# Side-chain swaps in a minibinder against a YbjN domain-containing protein

The target was a YbjN domain-containing protein from Maricaulaceae, and the sequence used may represent a single domain. All structures and binding effects described here were computed, not measured in a laboratory.

Target sequence: MRFIDRSAIAVFVACMMFAPASHAQEGVIERIDAQALRALVTGLGHEITTETVSEAGQPVVAASNGQVNYVVAGTVCEDGQCQGMLSELVFTDTPVTLEVVNQVNQNYAAIKIVAMDDDHVVFSRYDVINGGTTLGALSTSVVTLLEVSSVIVRGNEE

The site lay mostly across the target's β-strands, where hydrophobic residues such as Val71, Leu86, Val90 and Met116 mixed with polar ones such as Glu88. Loops contributed Glu55, Val76 and Asn130, among others. The binder was a three-helix design of 63 residues.

Starting binder: MIKLTEEEQKELDDLLNEYDEKEKEARESGEDIIAVYAKNMYIFHRVAIILNKIADEEEAEKR

Folding the sequences together gives this model.
Amino acid sequence: MRFIDRSAIAVFVACMMFAPASHAQEGVIERIDAQALRALVTGLGHEITTETVSEAGQPVVAASNGQVNYVVAGTVCEDGQCQGMLSELVFTDTPVTLEVVNQVNQNYAAIKIVAMDDDHVVFSRYDVINGGTTLGALSTSVVTLLEVSSVIVRGNEE
Amino acid sequence: MIKLTEEEQKELDDLLNEYDEKEKEARESGEDIIAVYAKNMYIFHRVAIILNKIADEEEAEKR
């Protein structure tokens, strides 16, 4: 005697297995909002230190990984739904020449650096979202920024 | 969570509103969407510097 439940479970599991390519995958998104930025930060195990939002609904989340402070922001937003993400961190008391800035930008992928205020260096990464991405990919982008900046800073101290 | 002072919030709001105005102007002028993405990031460099200063000051107060 066959259980209808066993046959239904098998069919349901097969349907879920056929569908899990979309279910097991983080959903593809073309926009992010404040909740997505918070989820990205907390999903990395990092602390949200402050948040703000523009009048147009552009979210900005400041965070810390316990060693450095950084920022993720949504850009090109409509109703709090943003088509881009900017990730940045700042080092103070770090005077660099424009020649060093150019050399770093020539030699490292995935980020850019900017000298500001004579003694600040900003490390920056921008991700275009409206072509489709995942929160996992955006999380990797933030980790990439943090890790590459660490390598660059350690290399200059030696 | 760090609480922003009225002055800090105003400074951030002024920068973010400036970005929103420039982004809106670019879209209304018919600029390609990619050019809109690419422009005016200097404003966010200022935002990041302010937020980093606030976080550093809070950490110093805890010591």

Each mutant was compared with the parent sequence, meaning the best design up to that point. Swapped residues always belong to the binder, and the partners they contact belong to the target.

## Gln9 to Phe, Leu12 to Tyr, Ile49 to Tyr and Glu59 to Leu

In helix 1, Gln9 hydrogen-bonded to target Thr52, which Leu12 grazed. In helix 3, Ile49 rested against Val90, Met116, His120 and Val122, and Glu59 brushed Asn69. The mutant was a much poorer predicted binder and could not be placed reliably on the target. Tyrosine may have crowded the space around position 49, although the other swaps could equally have been responsible.

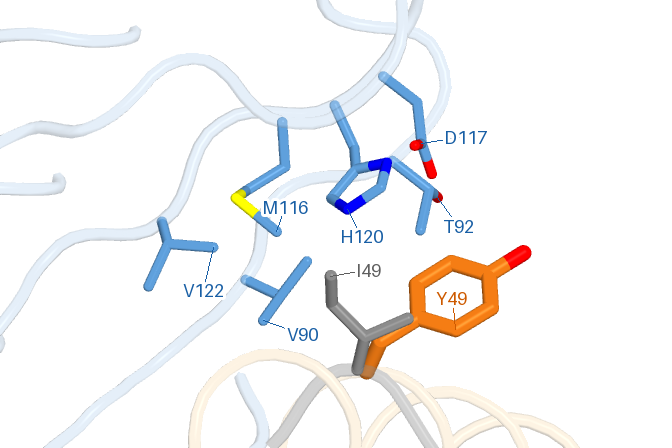
Ile49 to Tyr near Val90, Met116, His120 and Val122, with the old side chain gray, the new one orange and target residues blue. Throughout, dashed lines are the polar contacts of just the one model drawn; the discussion ignores those that don't recur across predictions.

## Leu16 to Arg, Asp20 to Asn, Glu23 to Trp and Phe44 to Pro

Along helix 1, Leu16 contacted Ser54 and Val60, Asp20 hydrogen-bonded to Ser54 and the Ala56 backbone, and Glu23 met Val76. Phe44, in helix 3, covered Ala73, Thr75 and Leu86. Predicted affinity decreased sharply, and no dependable binding arrangement emerged. Proline lacks the backbone amide hydrogen that a helix needs, and arginine put charge at a hydrophobic contact, so either may have done harm.

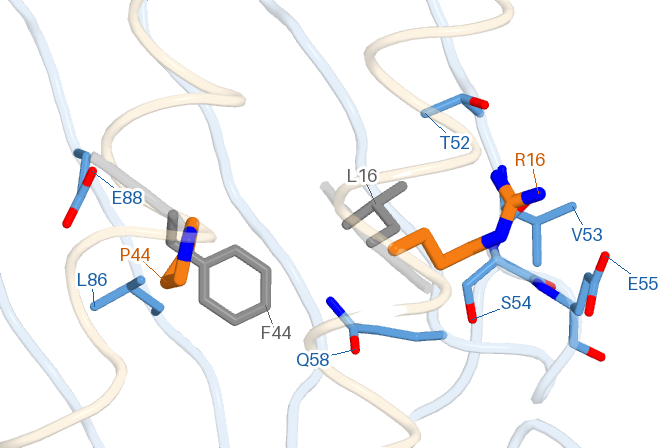
Phe44 to Pro and Leu16 to Arg, overlaid on the parent's pose, near target Ser54, Gln58, Leu86 and Glu88.

## Leu4 to Tyr and Asn17 to Asp

Leu4, in the N-terminal loop, only skimmed Thr50, while Asn17 in helix 1 lay against Glu55. The predicted effect was negative. Tyr4 hydrogen-bonded to Thr50, but binder Met1 and Ile2 lost their contacts with it, and Gln9 lost its bond to target Thr52. Asp17 also placed a negative charge beside Glu55, which was probably repulsive.

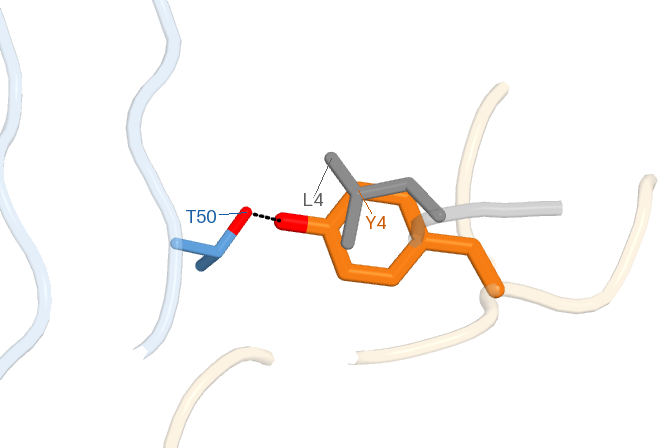
Leu4 to Tyr beside target Thr50.

## Tyr19 to Phe and Ala48 to Met

Tyr19 in helix 1 leaned on Gln58, and Ala48 in helix 3 lightly touched Val71, Glu88 and Val90. This mutant came out behind in the prediction. Phe19 kept Gln58 and reached Thr75, while Met48 spread over Tyr70, Val71, Glu88, Leu89 and Val90. Binder Ile49, however, lost Val90, suggesting that the longer methionine disturbed its neighbor's fit.

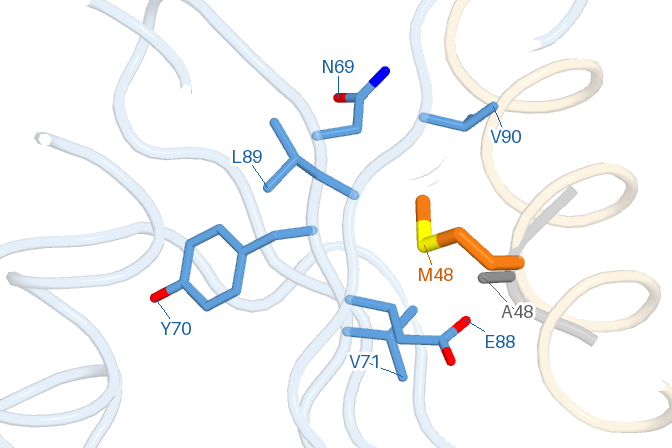
Ala48 to Met among target Tyr70, Val71, Glu88, Leu89 and Val90.

## Leu16 to Val, Ile33 to Met, Phe44 to Val and Glu59 to Tyr

Leu16 and Phe44 made hydrophobic contacts with Val60 and Leu86, respectively. Ile33 in helix 2 grazed Val76 and Gln83, as Glu59 did Asn69. The predicted effect was strongly negative, and the binder's position was left uncertain. Valine is shorter than either residue it replaced and less suited to helices, so both packing and folding may have suffered.

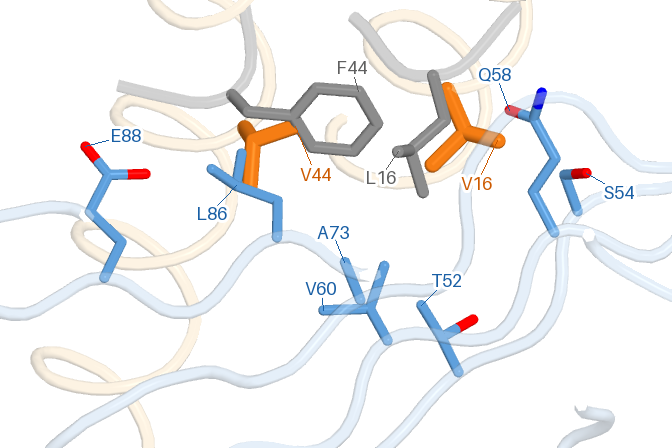
Phe44 to Val and Leu16 to Val near target Ser54, Val60, Ala73 and Leu86.

## Asn52 to Arg and Ala55 to Lys

In helix 3, Asn52 contacted Val90 and Ala55 contacted Asn69. Predicted affinity was essentially unchanged, and the parent sequence was retained. Arg52 bonded to the Val90 backbone and reached Thr92, while Lys55 stayed against Asn69. These gains may have been offset elsewhere, since binder Tyr37 and Asp56 lost hydrogen bonds to Gln83 and Asn69, and Leu51 left Ala62.

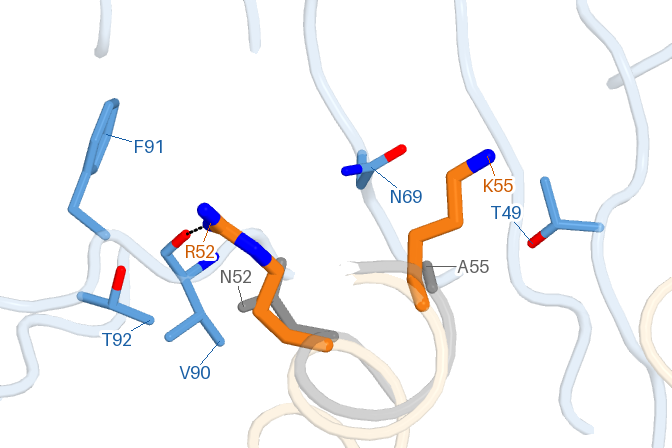
Asn52 to Arg and Ala55 to Lys near target Asn69, Val90 and Thr92.

## Asn17 to Trp, Tyr19 to His, Phe44 to Trp and Asn52 to Gln

The original residues lay against Glu55, Gln58, the patch around Leu86, and Val90, respectively. The mutant was a poorer predicted binder. Trp17 scarcely reached Glu55, but His19 hydrogen-bonded to Gln58, Trp44 extended to Val60, and Gln52 added Asn69. The extra bulk may have shifted the binder, because Ile2 lost its backbone bond to Thr50 and Asp56 its bond to Asn69.

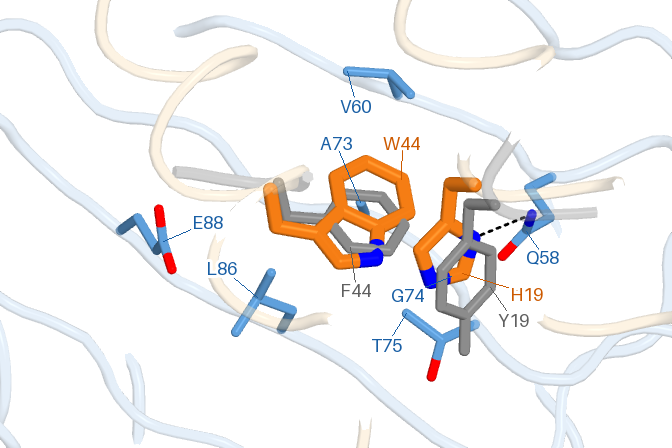
Phe44 to Trp and Tyr19 to His near target Gln58, Val60, Ala73, Thr75 and Leu86.

## Asp20 to Ala and Tyr37 to His

Asp20 hydrogen-bonded to Ser54 and the Ala56 backbone. Tyr37, in helix 2, sat among Val76, Gln83, Tyr126, Val128 and Asn130, bonding to Gln83 and Asn130. Predicted affinity increased, and this mutant became the parent sequence.

His37 preserved most of the packing and hydrogen-bonded to Tyr126 and Asn130, while Ala20 only brushed Ala56 and Gln58. A compact polar ring may have suited this partly polar pocket. Alternatively, alanine may have helped by favoring the helix and removing an acid near target Glu55.

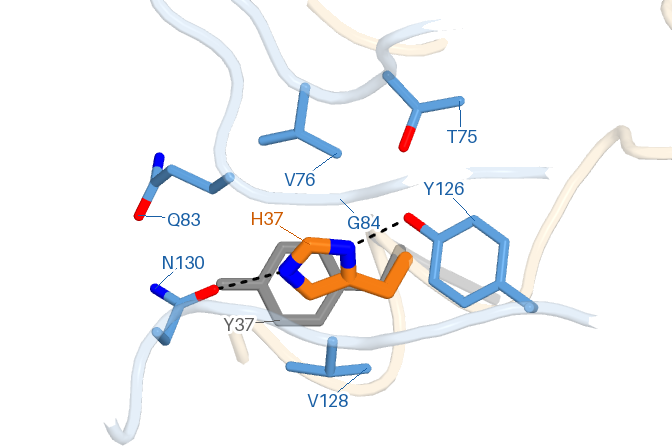
Tyr37 to His among target Val76, Gln83, Tyr126, Val128 and Asn130.

## Asn17 to Lys and His37 to Asp

Asn17 contacted Glu55, and His37 occupied the pocket beside Tyr126. The mutant fell far behind in the prediction. Lys17 formed no lasting contact, despite carrying the opposite charge to Glu55. Asp37 kept Val76 and its bond to Tyr126 but lost Gln83, Val128 and Asn130, so a short carboxylate was probably a poor substitute for the ring.

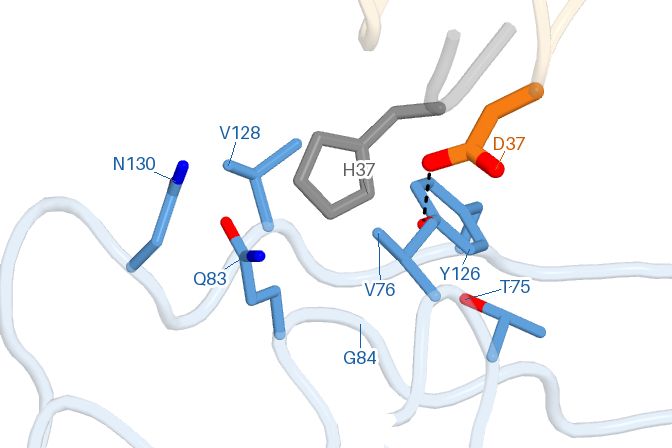
His37 to Asp near target Val76, Gln83, Tyr126, Val128 and Asn130.

## Arg27 to Val and Phe44 to Ile

Arg27 in helix 1 grazed Cys77, while Phe44 spanned Ala73, Thr75 and Leu86. Predicted affinity decreased greatly. Val27 had no stable partner, Ile44 retained only Leu86, and binder His45 lost Val114. Although new hydrogen bonds appeared along helix 1, the branched isoleucine seemed unable to cover the surface as a flat ring had.

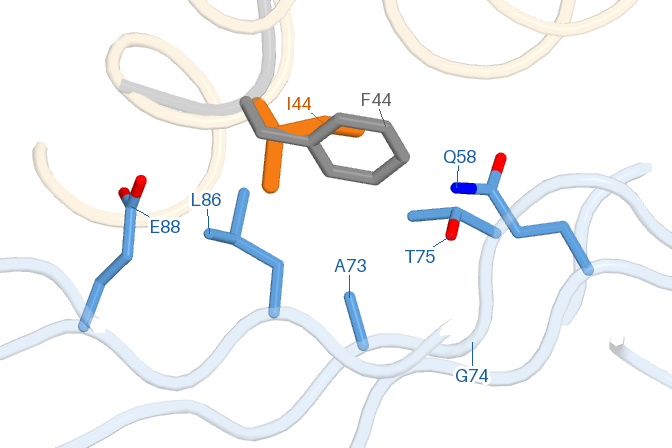
Phe44 to Ile near target Ala73, Thr75 and Leu86.

## His37 to Trp and His45 to Lys

His37 bonded to Tyr126 and Asn130. His45, in helix 3, bonded to Glu88 and lay against Val114, Met116 and Val122. The result was a far poorer predicted binder. Lys45 kept those hydrophobic partners and formed a salt bridge with Glu88, whereas Trp37 lost the histidine's hydrogen bonds and its Gln83 contact. The visible damage thus centered on position 37, though burying the lysine's charge may also have been costly.

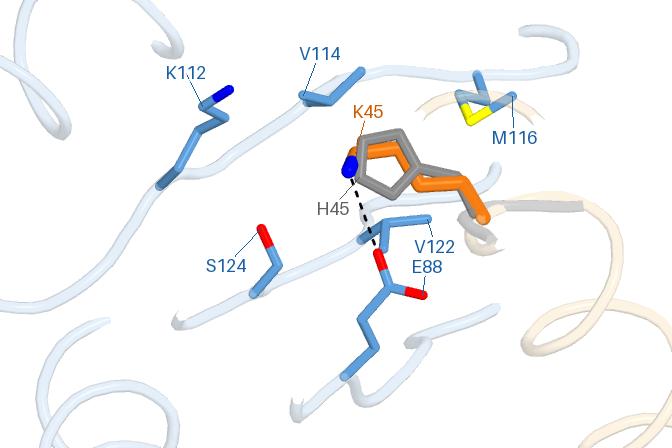
His45 to Lys near target Glu88, Val114, Met116 and Val122.

## Leu16 to Ala, His37 to Thr, Phe44 to Tyr and Ile49 to Leu

These residues contacted the surfaces around Val60, Tyr126, Leu86 and Met116, respectively. The predicted effect was heavily negative, with no trustworthy model of the complex. Shortening positions 16 and 37 probably removed packing, but the milder swaps at 44 and 49 could not be judged separately.

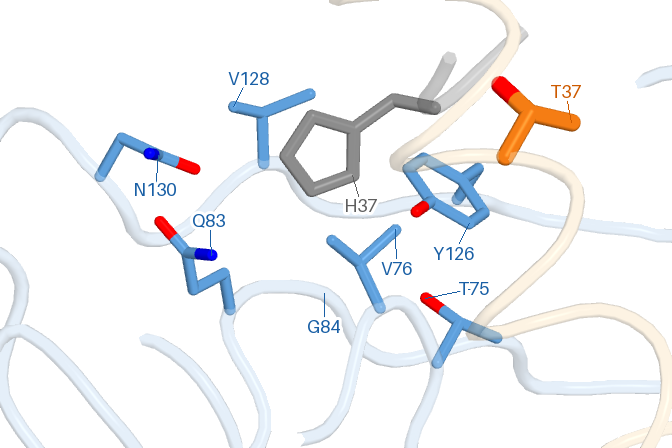
His37 to Thr, overlaid on the parent's pose, near target Val76, Gln83, Tyr126 and Asn130.

## Ala20 to Leu, Glu23 to Asp, Ile33 to Ala and Ala55 to Leu

Glu23 rested on Val76 and Ala55 on Asn69. Ala20 lightly touched Ala56 and Gln58, as Ile33 did Val76, Gln83 and Asn130. The mutant came out far behind in the prediction. Leu20 met Ala56 and Leu55 kept Asn69, but the shorter Asp23 and Ala33 drew back from Val76, and binder Ile2 lost its packing against Thr49. Weaker coverage of the Val76 loop may have contributed.

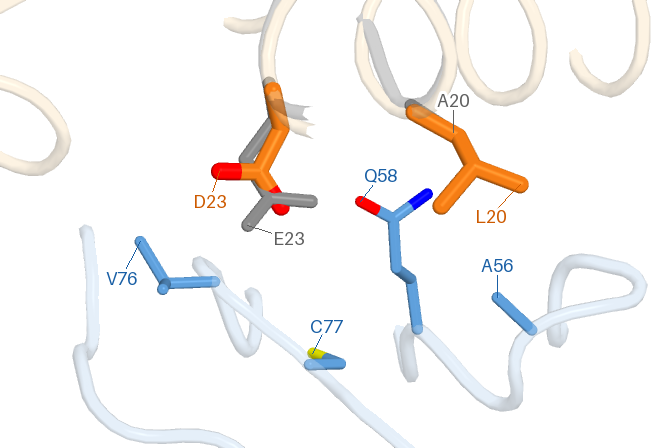
Ala20 to Leu and Glu23 to Asp near target Ala56, Gln58, Val76 and Cys77.

## His37 to Glu and Phe44 to Lys

The two rings covered adjoining surfaces, His37 around Val76 and Tyr126, and Phe44 around Thr75 and Leu86. Predicted affinity decreased. Glu37 touched only Tyr126, while Lys44 kept Leu86 and bonded to the Gly74 backbone. Binder Val36, Met41 and His45 also lost contacts, suggesting that flexible charged chains supported the surrounding packing less well than rings.

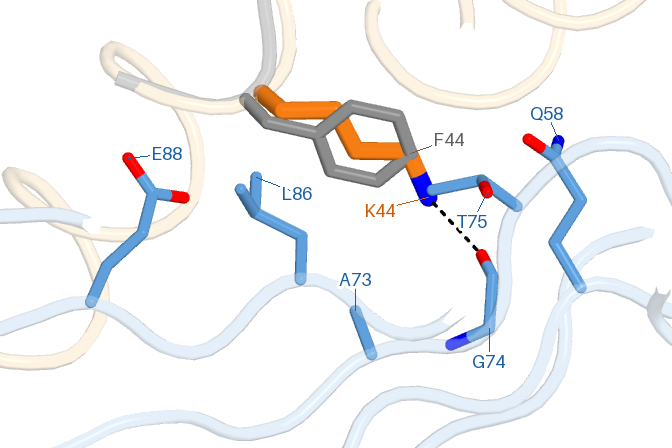
Phe44 to Lys near target Ala73, Gly74, Thr75 and Leu86.

## Tyr19 to Lys, Ala26 to Gly, Asn52 to Thr and Asp56 to Glu

In helix 1, Tyr19 lay against Gln58 and Ala26 had no regular partner. In helix 3, Asn52 contacted Val90 and Asp56 bonded to Asn69. This mutant was a better predicted binder, and all its swaps passed into the parent sequence.

Lys19 only grazed Gln58 and Gly26 stayed clear of the target. Binder Thr52 kept Val90, while the longer Glu56 bonded to Thr92. Elsewhere, Leu16 gained a backbone hydrogen bond to Gln58, Glu23 bonded to the Val76 backbone, and Ala48 settled against Val71. The binder may have seated more closely overall, but no single swap could be credited.

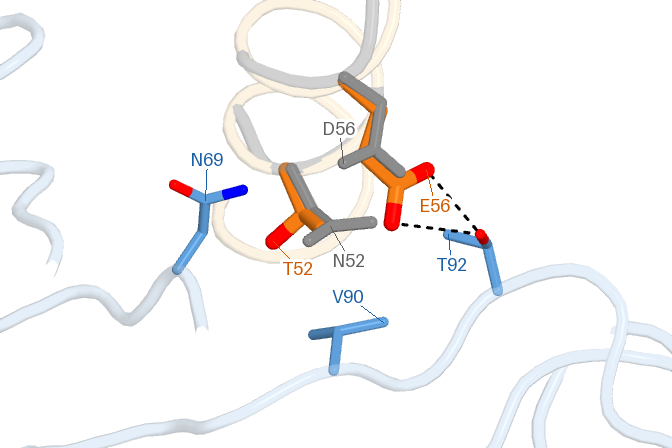
Asn52 to Thr and Asp56 to Glu near target Asn69, Val90 and Thr92.

## Lys19 to Glu, Glu23 to Pro, Leu51 to Ile and Lys53 to Asp

Lys19 brushed Gln58, and Glu23 held Val76. In helix 3, Leu51 contacted Thr50, Ala62 and Val71, while Lys53 met Thr92 and bonded to His120. Predicted affinity decreased steeply. Glu19 bonded to Gln58 and Asp53 still bonded to His120, but Ile51 kept only Val71, and Pro23 lost the target altogether. Proline may also have distorted helix 1, where Leu16 lost its backbone bond.

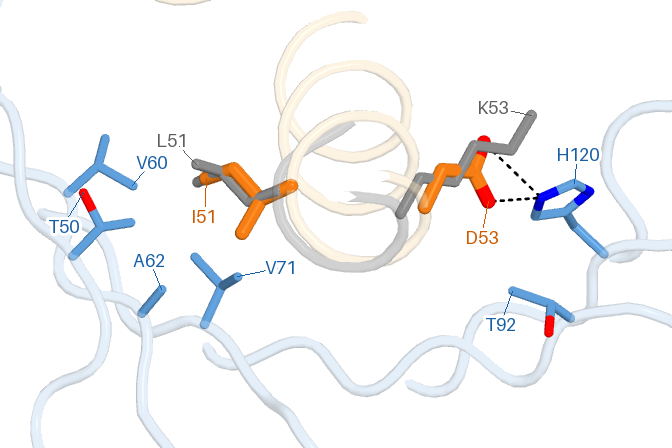
Leu51 to Ile and Lys53 to Asp near target Thr50, Ala62, Val71, Thr92 and His120.

## Ile33 to Leu and Asn40 to Thr

Ile33 skimmed Val76, Gln83 and Asn130, and Asn40, in the loop before helix 3, had no persistent contact. The predicted effect was negative. Leu33 rested on Asn130 and Thr40 remained unpaired, while binder Phe44 exchanged Thr75 for Val60, Val71 and Glu88. These contacts did not clearly explain the decline.

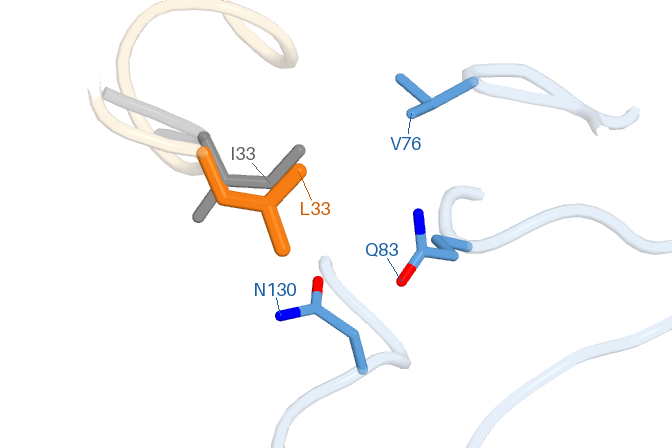
Ile33 to Leu near target Val76, Gln83 and Asn130.

## Arg27 to His and Ala48 to Met

Arg27 grazed Val76 and Cys77, and Ala48 fitted against Val71 and Glu88. The mutant was a much poorer predicted binder. His27 made no lasting contact. Met48 again reached Tyr70, Leu89 and Val90, but binder Ile49 lost Val122 and Leu51 lost Thr50 and Ala62. Both mutants with Met48 therefore weakened neighboring contacts, suggesting that it propped helix 3 away from the strands.

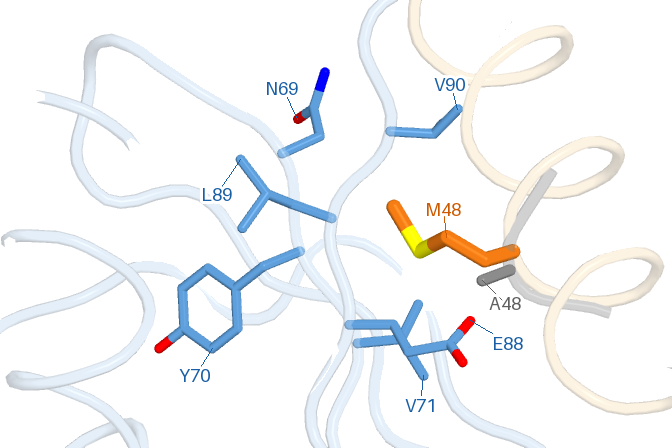
Ala48 to Met among target Tyr70, Val71, Glu88, Leu89 and Val90.

## The resulting design and the target's preferences

The best design combined Asp20 to Ala and Tyr37 to His with Tyr19 to Lys, Ala26 to Gly, Asn52 to Thr and Asp56 to Glu. Its predicted affinity was far higher than that of the starting binder, and its interface was modelled with confidence.

Final binder: MIKLTEEEQKELDDLLNEKAEKEKEGRESGEDIIAVHAKNMYIFHRVAIILTKIAEEEEAEKR

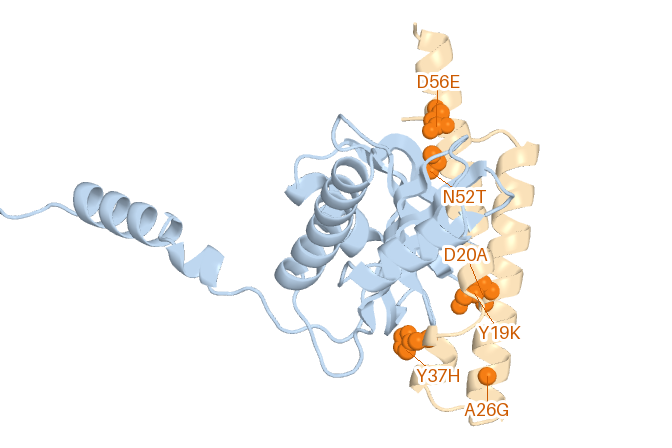
The final complex, with the target pale blue, the binder pale orange and side chains that differ from the start as orange spheres.

Because swaps were always made in groups, preferences at single positions remain inferences. The predictions favored a core built on binder helix 3: Phe44 over target Ala73, Thr75 and Leu86, His45 bonded to Glu88, a small residue at 48, and aliphatic Ile49 and Leu51 against the surfaces around Met116 and Val71. In helix 2, they favored histidine at 37, a compact ring able to bond to target Tyr126 and Asn130.

Around this core, the favored design kept Leu16 against target Val60, Glu23 long enough to reach Val76, and Ile2 paired with the Thr49 backbone. Polar Lys53 and Glu56 secured the edge at target His120 and Thr92. The predictions argued against prolines within helices, an acid at 17 beside target Glu55, shortened or charged side chains at 16, 37 and 44, and added bulk that gained contacts at its neighbors' expense.